# Design review of a minibinder against a Burkholderiales carboxypeptidase-like regulatory domain-containing protein

Target sequence, possibly a single domain of the protein: MNRNIVQGRVLDEAGKPVAGAYVTVQADEGQVQDIASITTSEGRFRLSLPRGGFSVFATTKTGMHGMIHLSEFNVERFSPIIHLHC

Starting binder, 73 residues: SYYSKEEIYKLVKEKFGGDISKSEKARAQLDVIAKKLRKEEAERILEKVVKEAKERGLSVNQFGNLVMREINQ

A model of the two together, with the target as the first chain:
Amino acid sequence: MNRNIVQGRVLDEAGKPVAGAYVTVQADEGQVQDIASITTSEGRFRLSLPRGGFSVFATTKTGMHGMIHLSEFNVERFSPIIHLHC
Amino acid sequence: SYYSKEEIYKLVKEKFGGDISKSEKARAQLDVIAKKLRKEEAERILEKVVKEAKERGLSVNQFGNLVMREINQ
């Protein structure tokens, strides 16, 4: 099965990069995924996802969270930005 | 009213049985419940997630991911 590499960033409400955020996914259809990444000091993350659409979630230990949806049609070309909210 | 995060961890341990203490990620995900949801909605979501997680034999990490799915629906 070919996998898509997704690289993106997590930013807070002020637009600053957020380090140490847990980035997780849930497929639109099918299995519950056990895939996770942790953002770098620049708020960056990298995921290797199977084909399909995914909701991508970010969560911090301080209670900030956010999500973005990646459709199966743009996941390879899209560099997502997840904005966190308190 | 709202559950505290400690109350949420206790409910999850009692109903799901997984060792949440070993997953900082899962705890962070569950903390969103305590911060955002009134007790009634938290109970509804946790009951739904526990049922699915037990039926499918999910790990603690998968449990936390499923919580995030339900919160964001």

The site is a set of target strands and their adjoining loops. The strands present the rings of Tyr22, Phe57 and His65 among the polar side chains of Thr24, Gln26 and Thr59. Binder helix 2 lies over target Tyr22, Thr24, Thr59 and His65. Binder helix 4 covers target Gln26, Phe57 and Met67 and reaches the target loop holding Val32, Gln33 and Asp34.

All structures and binding outcomes here are computed predictions, not laboratory measurements. Each candidate is made from the running best, initially the starting binder.

Candidate 1. Lys25→Asn, in helix 2, is a predicted regression from the running best. The lysine rests against target Tyr22 and Thr24, and with asparagine the binder cannot be placed reliably. In this design, the lysine's long hydrocarbon stem may supply support that the rest of the interface cannot spare. The edit is dropped.

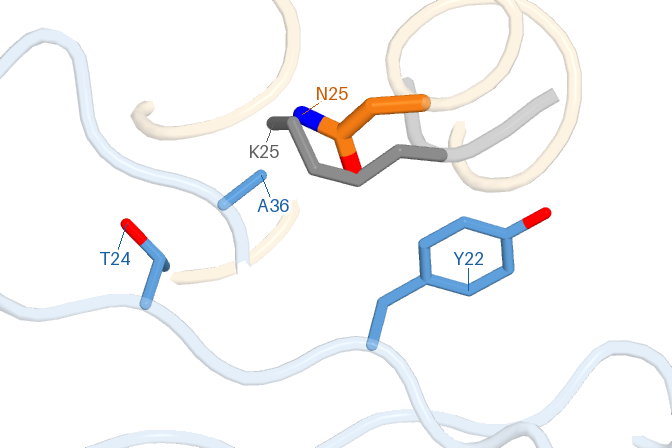
Binder Lys25→Asn beside target Tyr22, Thr24 and Ala36, with the old side chain in gray, the new one in orange and target residues in blue. Here and below, any dashes link polar atoms that lie close in one sampled model; the description keeps to bonds found in a majority of the models.

Candidate 2. The computed outcome of Asn65→Met for engagement of the target is a large loss. From helix 4, the asparagine touches target Thr24 and hydrogen-bonds to the backbone of target Gln33. The variant has no dependable binding mode. Methionine is longer and lacks the amide, which suggests that a compact polar group suits this spot beside the target's main chain.

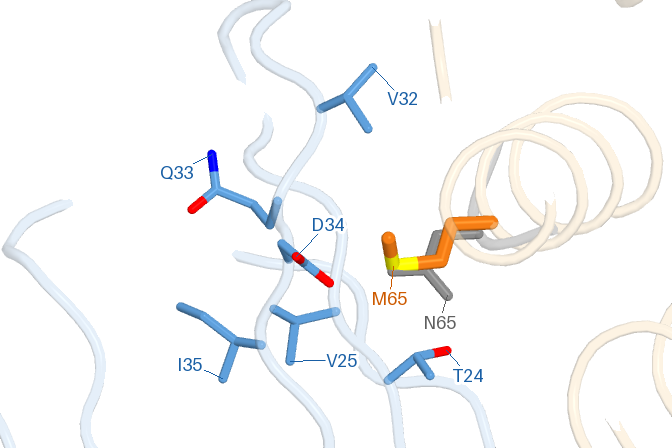
Binder Asn65→Met with target Thr24, Val25 and Val32 through Ile35.

Candidate 3. Benchmarked against the running best, the Glu24→Tyr variant ranks lower for predicted binding. The glutamate, in helix 2, hydrogen-bonds to target Tyr22. The edited complex is too uncertain to show new contacts, but a large, rigid ring may be hard to fit beside the target's own tyrosine.

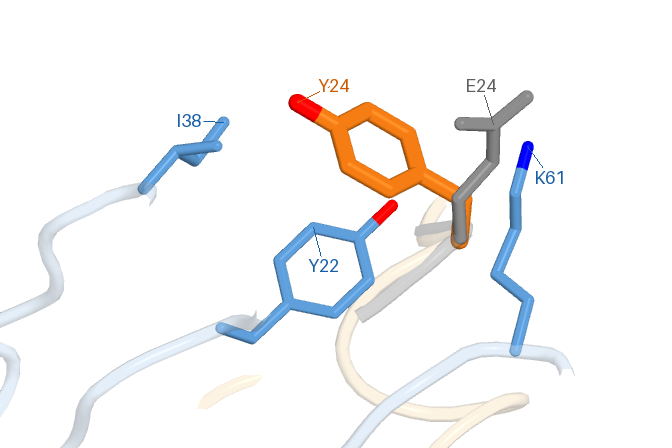
Binder Glu24→Tyr, laid onto the earlier design's pose, with target Tyr22, Ile38 and Lys61.

Candidate 4. Under Gln29→Tyr, the interface with the target is expected to become weaker. The glutamine reaches from helix 2 to hydrogen-bond with target Thr24 and lie against target Thr59. With tyrosine, no clear placement emerges. An aromatic ring is probably too bulky here, and its hydroxyl poorly positioned to replace the amide.

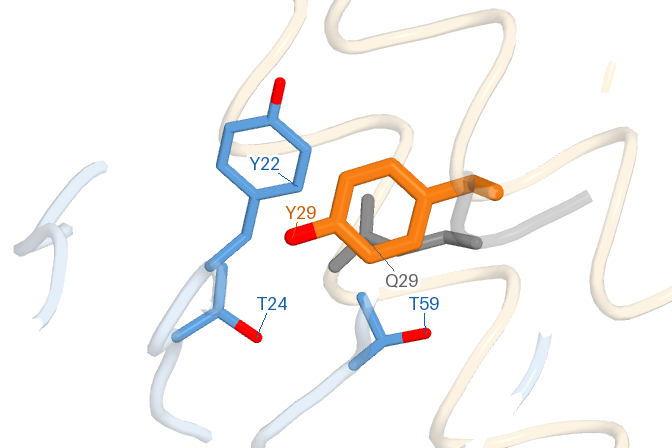
Binder Gln29→Tyr with target Tyr22, Thr24 and Thr59.

Candidate 5. Carrying Arg69→Leu, the binder is predicted to bind far worse than the running best. The arginine, in helix 4, lies against target Gln26, whereas the leucine variant cannot be docked with confidence. A shorter, branched, nonpolar side chain may suit that polar neighbour poorly, though this contact alone hardly explains the size of the loss.

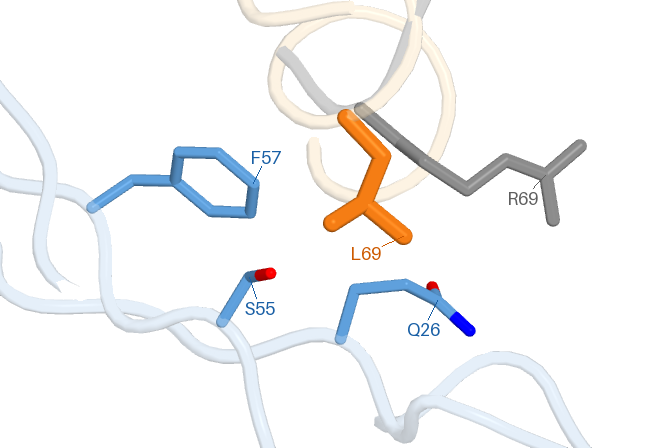
Binder Arg69→Leu, laid onto the earlier design's pose, with target Gln26, Ser55 and Phe57.

Candidate 6. Met68→Ala, in helix 4, is a modelled regression from the running best. The methionine covers target Phe57, pairing a flexible hydrophobic chain with an aromatic ring. The variant's position on the target is uncertain, but alanine is presumably too short to provide the same cover.

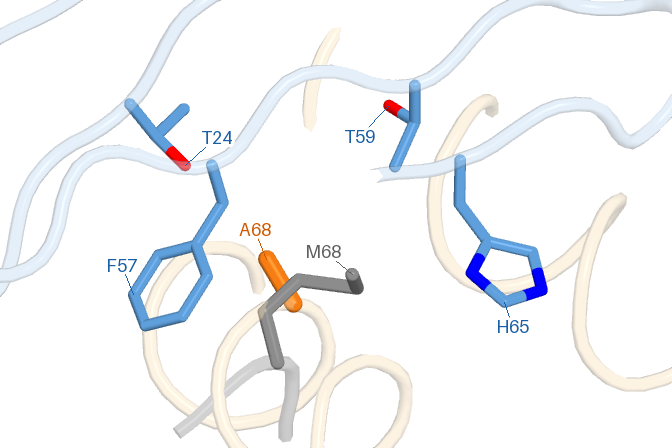
Binder Met68→Ala with target Thr24, Phe57, Thr59 and His65.

Candidate 7. The predicted outcome of Glu24→Ile for engagement of the target is essentially no change. Isoleucine trades the hydrogen bond to target Tyr22 for packing against it, so that bond appears replaceable. Elsewhere, binder Ser59 gains a hydrogen bond to target Asp34 as binder Gln62 stops leaning on that residue. Binder Asn65 now bonds to target Thr24 instead of packing against it, and moves its backbone bond from target Gln33 to Val25. The rearrangement brings no net gain, and the glutamate stays.

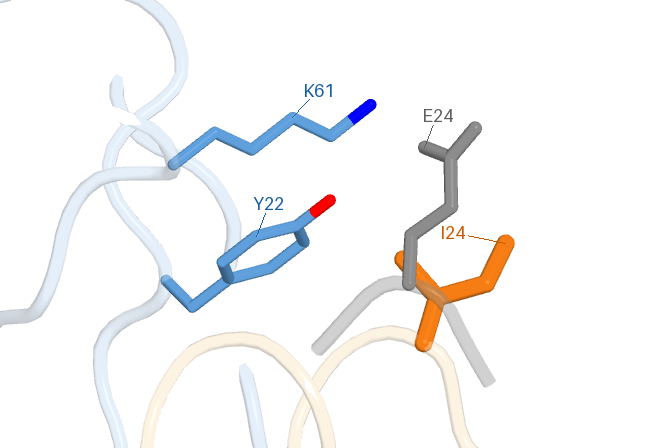
Binder Glu24→Ile with target Tyr22 and Lys61.

Candidate 8. Benchmarked against the running best, the Ala28→Gln + Arg56→Val variant ranks far lower for predicted binding. The alanine, in helix 2, sits against target Tyr22, while the arginine, in helix 3, only grazes target Gly30 and Val32. No trustworthy complex is obtained. Crowding at the tyrosine and lost reach toward the loop are both plausible, and their effects cannot be separated.

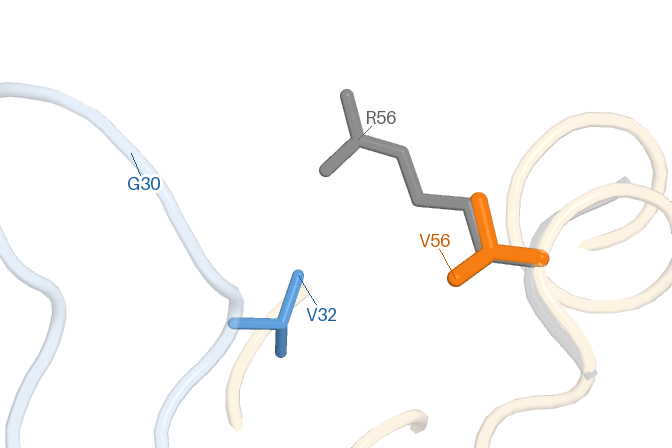
Binder Arg56→Val, laid onto the earlier design's pose, with target Gly30 and Val32.

Candidate 9. Under Gln29→Phe, the modelled interface becomes weaker. Phenylalanine cannot reproduce the glutamine's hydrogen bond to target Thr24, and the binder's placement is again unresolved. Together with candidate 4, this suggests that the space beside target Thr24 and Thr59 disfavors a ring, with or without a hydroxyl.

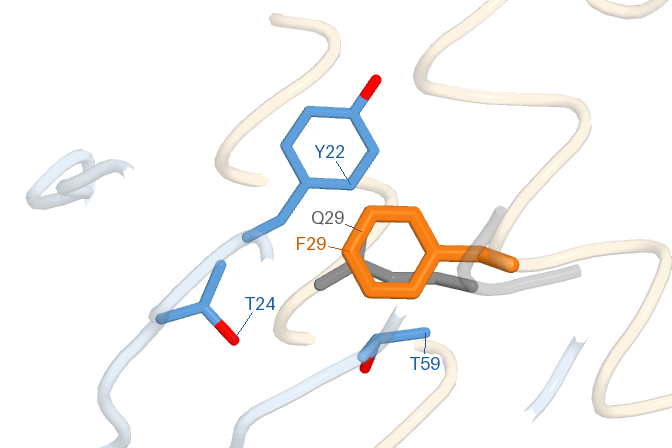
Binder Gln29→Phe with target Tyr22, Thr24 and Thr59.

Candidate 10. Carrying Lys35→Pro, the binder is expected to bind much like the running best. The lysine, in helix 2, hydrogen-bonds to the backbone of target Thr62 and touches target Gly63, while proline makes no lasting contact. Binder Lys36 picks up a bond to the backbone of target Gly63 and gives up packing against target His65. That shift may compensate, even though proline usually strains a helix. The edit is not kept.

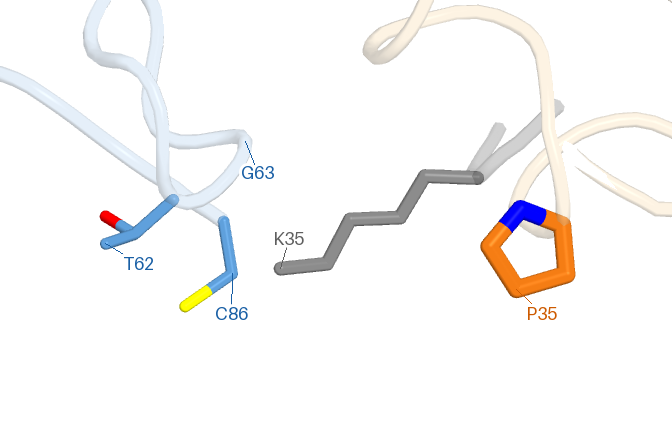
Binder Lys35→Pro with target Thr62, Gly63 and Cys86.

Candidate 11. Ala28→Phe, in helix 2, is a large predicted regression from the running best. The alanine's methyl group already meets target Tyr22, and the phenylalanine variant finds no convincing fit. The likely reading is that the helix passes too close to the target here to admit a large side chain.

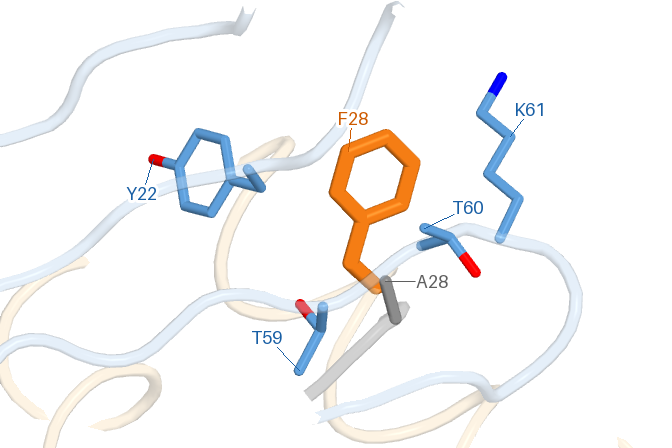
Binder Ala28→Phe with target Tyr22, Thr59, Thr60 and Lys61.

Candidate 12. The computed outcome of Val49→Thr + Phe63→Leu for engagement of the target is an improvement. Neither position, in helices 3 and 4 respectively, keeps contact with the target before or after. Elsewhere, binder Lys36 gains a hydrogen bond to target His65, and binder Asn65 replaces packing against target Thr24 with bonds to that residue and the backbone of target Val25. Binder Leu58 and Gln62 stop packing against target Val32. Changes within the binder may adjust how its helices sit, but neither edit can be credited alone. Both enter the running best.

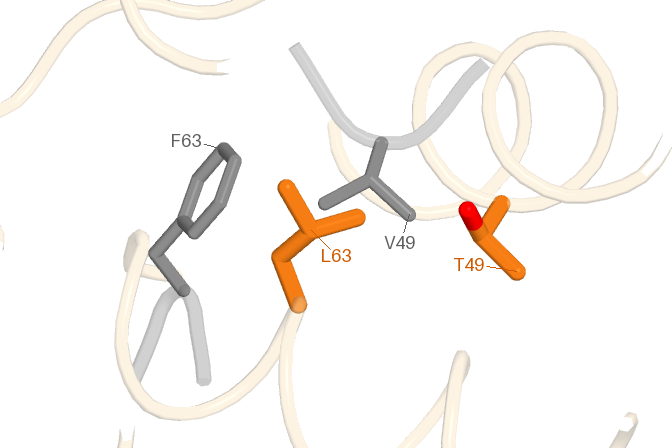
Binder Val49→Thr + Phe63→Leu, with no target residue close enough to be drawn.

Candidate 13. Benchmarked against the running best, the Asn65→Asp + Leu66→Arg variant ranks lower for predicted binding. Both positions are in helix 4. The asparagine bonds to target Thr24 and the Val25 backbone and touches target Phe57, whereas aspartate puts a negative charge near target Asp34. The leucine rests on target Gln26, while arginine only brushes target Gln26 and Val32. Binder Lys36, Arg56 and Gln62 lose hydrogen bonds to the target, although binder Arg69 and Asn72 gain packing. Charge repulsion is a plausible contributor, but the edits are not tested apart.

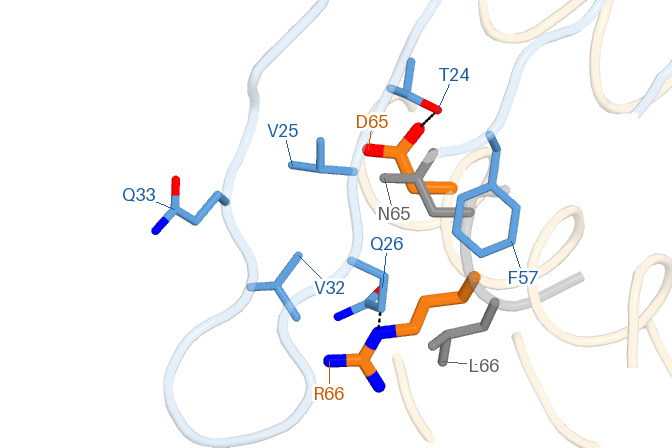
Binder Asn65→Asp + Leu66→Arg with target Thr24, Val25, Gln26, Val32, Gln33 and Phe57.

Candidate 14. Under Asn65→Arg + Asn72→Trp, the interface is predicted to become weaker. Binder Asn65 holds the contacts just described. Further along helix 4, binder Asn72 hydrogen-bonds to target His65 and the Gly66 backbone, nestling against both and against target Met67. The variant cannot be positioned reliably. Either bulky replacement could disrupt a close polar fit.

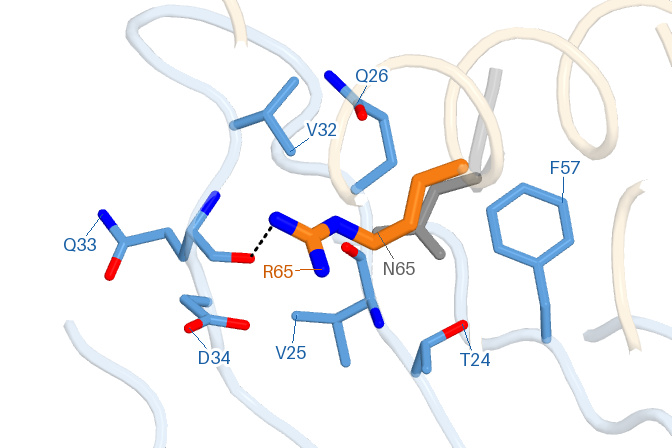
Binder Asn65→Arg with target Thr24 through Gln26, Val32 through Asp34, and Phe57.

Candidate 15. Carrying Gln62→Arg, the binder is predicted to bind worse than the running best. The glutamine, in helix 4, hydrogen-bonds to the backbone of target Val32. Arginine bonds instead to the backbones of target Val25 and Gln33, and both side chains lie against target Asp34. Meanwhile, binder Arg56 loses its bond to the target Gly30 backbone, and binder Met68 leaves target His65. A positive charge beside an aspartate looks attractive, but the losses elsewhere may outweigh it.

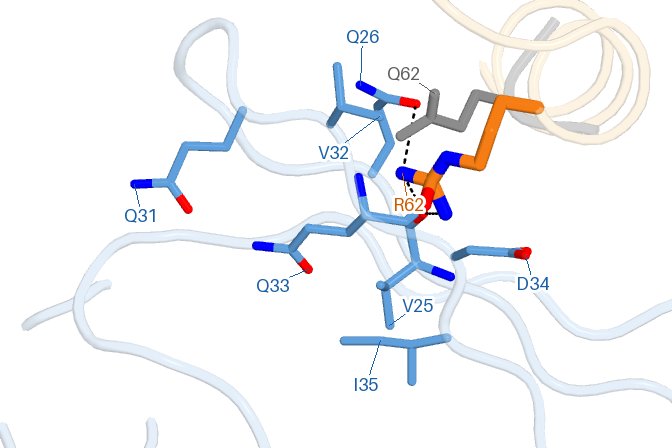
Binder Gln62→Arg with target Val25, Gln26 and Gln31 through Ile35.

Candidate 16. Gln29→Asn, in helix 2, is a large predicted improvement on the running best. Glutamine hydrogen-bonds to target Thr24 and only rests against target Thr59, whereas asparagine bonds to both. Binder Lys25 also gains contact with target Ala36, and binder Asn65 gains a hydrogen bond to target Gln26. Unlike the aromatic replacements, this edit keeps the amide and shortens its stem, which seems to match the threonine hydroxyls better. It is carried forward.

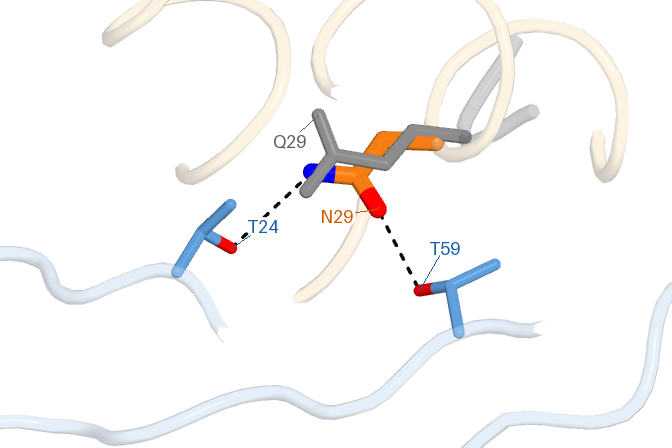
Binder Gln29→Asn with target Thr24 and Thr59.

Candidate 17. The modelled outcome of Gly57→Thr + Leu66→Asn for engagement of the target is a large loss. The glycine, in a binder loop, makes a backbone hydrogen bond with target Gln31, and the leucine, in helix 4, leans on target Gln26. The resulting complex is too uncertain to interpret. Threonine may restrict a turn that glycine allows, or asparagine may sacrifice useful packing, and neither effect is isolated.

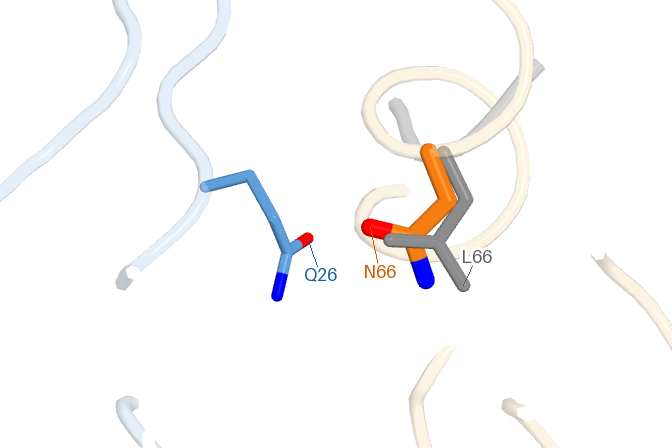
Binder Leu66→Asn, laid onto the earlier design's pose, with target Gln26.

Candidate 18. Benchmarked against the running best, the Lys25→Asn variant ranks far higher for predicted binding. The lysine now touches target Tyr22, Thr24, Ala36 and Ile38. Asparagine keeps only the contacts with target Tyr22 and Thr24, while binder Gln62 gains a hydrogen bond to target Asp34. The same edit loses in candidate 1, so its effect depends on the intervening Val49→Thr, Phe63→Leu and Gln29→Asn, singly or together. Perhaps a better-anchored helix 2 no longer needs the lysine's support and settles more easily without its bulk. The edit is carried forward.

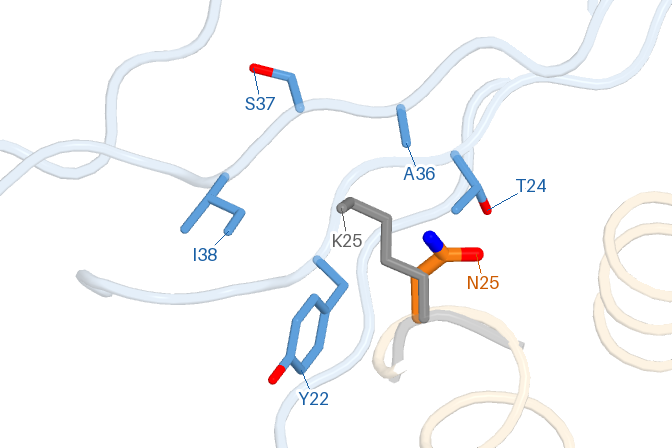
Binder Lys25→Asn with target Tyr22, Thr24, Ala36, Ser37 and Ile38.

Candidate 19. Under Ser59→Asn, the interface is expected to become weaker. Both side chains hydrogen-bond from this binder loop to target Asp34, but in the variant binder Gln62 no longer rests on target Gln26. The larger residue may displace its neighbours, though the contacts explain little. The serine stays.

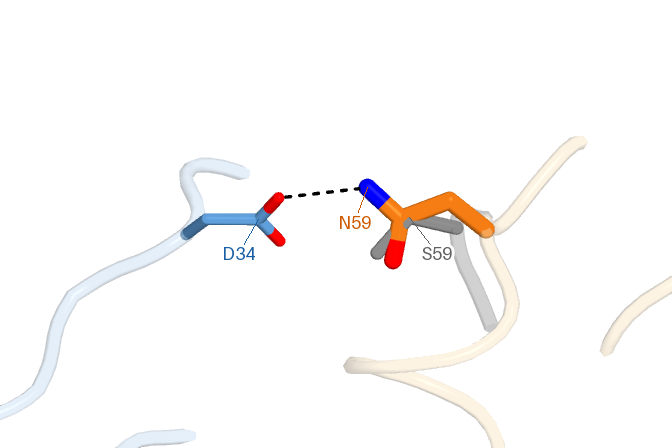
Binder Ser59→Asn with target Asp34.

The overall best is candidate 18, which carries Lys25→Asn + Gln29→Asn + Val49→Thr + Phe63→Leu. It is predicted to bind far better than the starting binder, and its interface is modelled with confidence.

Final binder: SYYSKEEIYKLVKEKFGGDISKSENARANLDVIAKKLRKEEAERILEKTVKEAKERGLSVNQLGNLVMREINQ

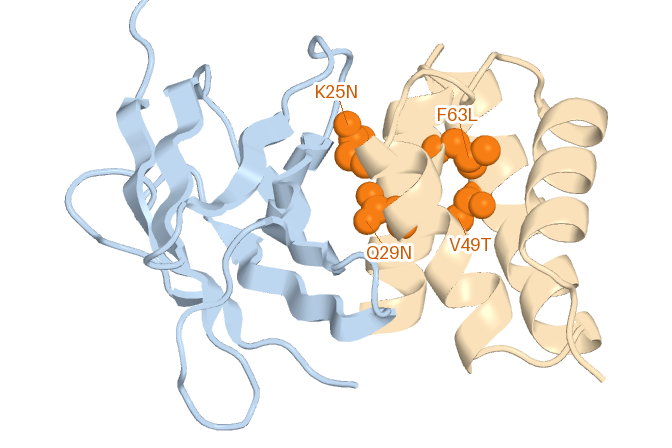
The whole final complex, with the target in pale blue, the binder in pale orange and the side chains that differ from the start as orange spheres.

Against this target, the predictions favor short amides facing the polar groups of the strands. On binder helix 2, that means Asn29 bonding to target Thr24 and Thr59, with a small Ala28 against target Tyr22. Binder Asn25 is favored alongside the other retained edits but not in the starting design, so a rejected edit can merit another try once its surroundings change. Binder position 24 accepts glutamate or isoleucine, and the contacts of binder Lys35 appear dispensable in the starting design.

On binder helix 4, the predictions favor Asn65 bonding to target Thr24, Gln26 and the Val25 backbone, with the long side chains of binder Met68 and Arg69 over target Phe57. Binder Ser59 and Gln62 suit the loop around target Asp34. Binder Arg56, Leu66 and Asn72 also meet the target, but they, like binder Gly57, are changed only in paired edits, so their individual importance is uncertain. Away from the interface, binder Thr49 and Leu63 are favored as a pair.

The predictions argue against the aromatic replacements tried at binder positions 24, 28 and 29, against giving up the amide at 65, against trimming 68 or 69 to shorter nonpolar residues, and against enlarging 59 or 62. Negative charge near target Asp34 is probably also best avoided.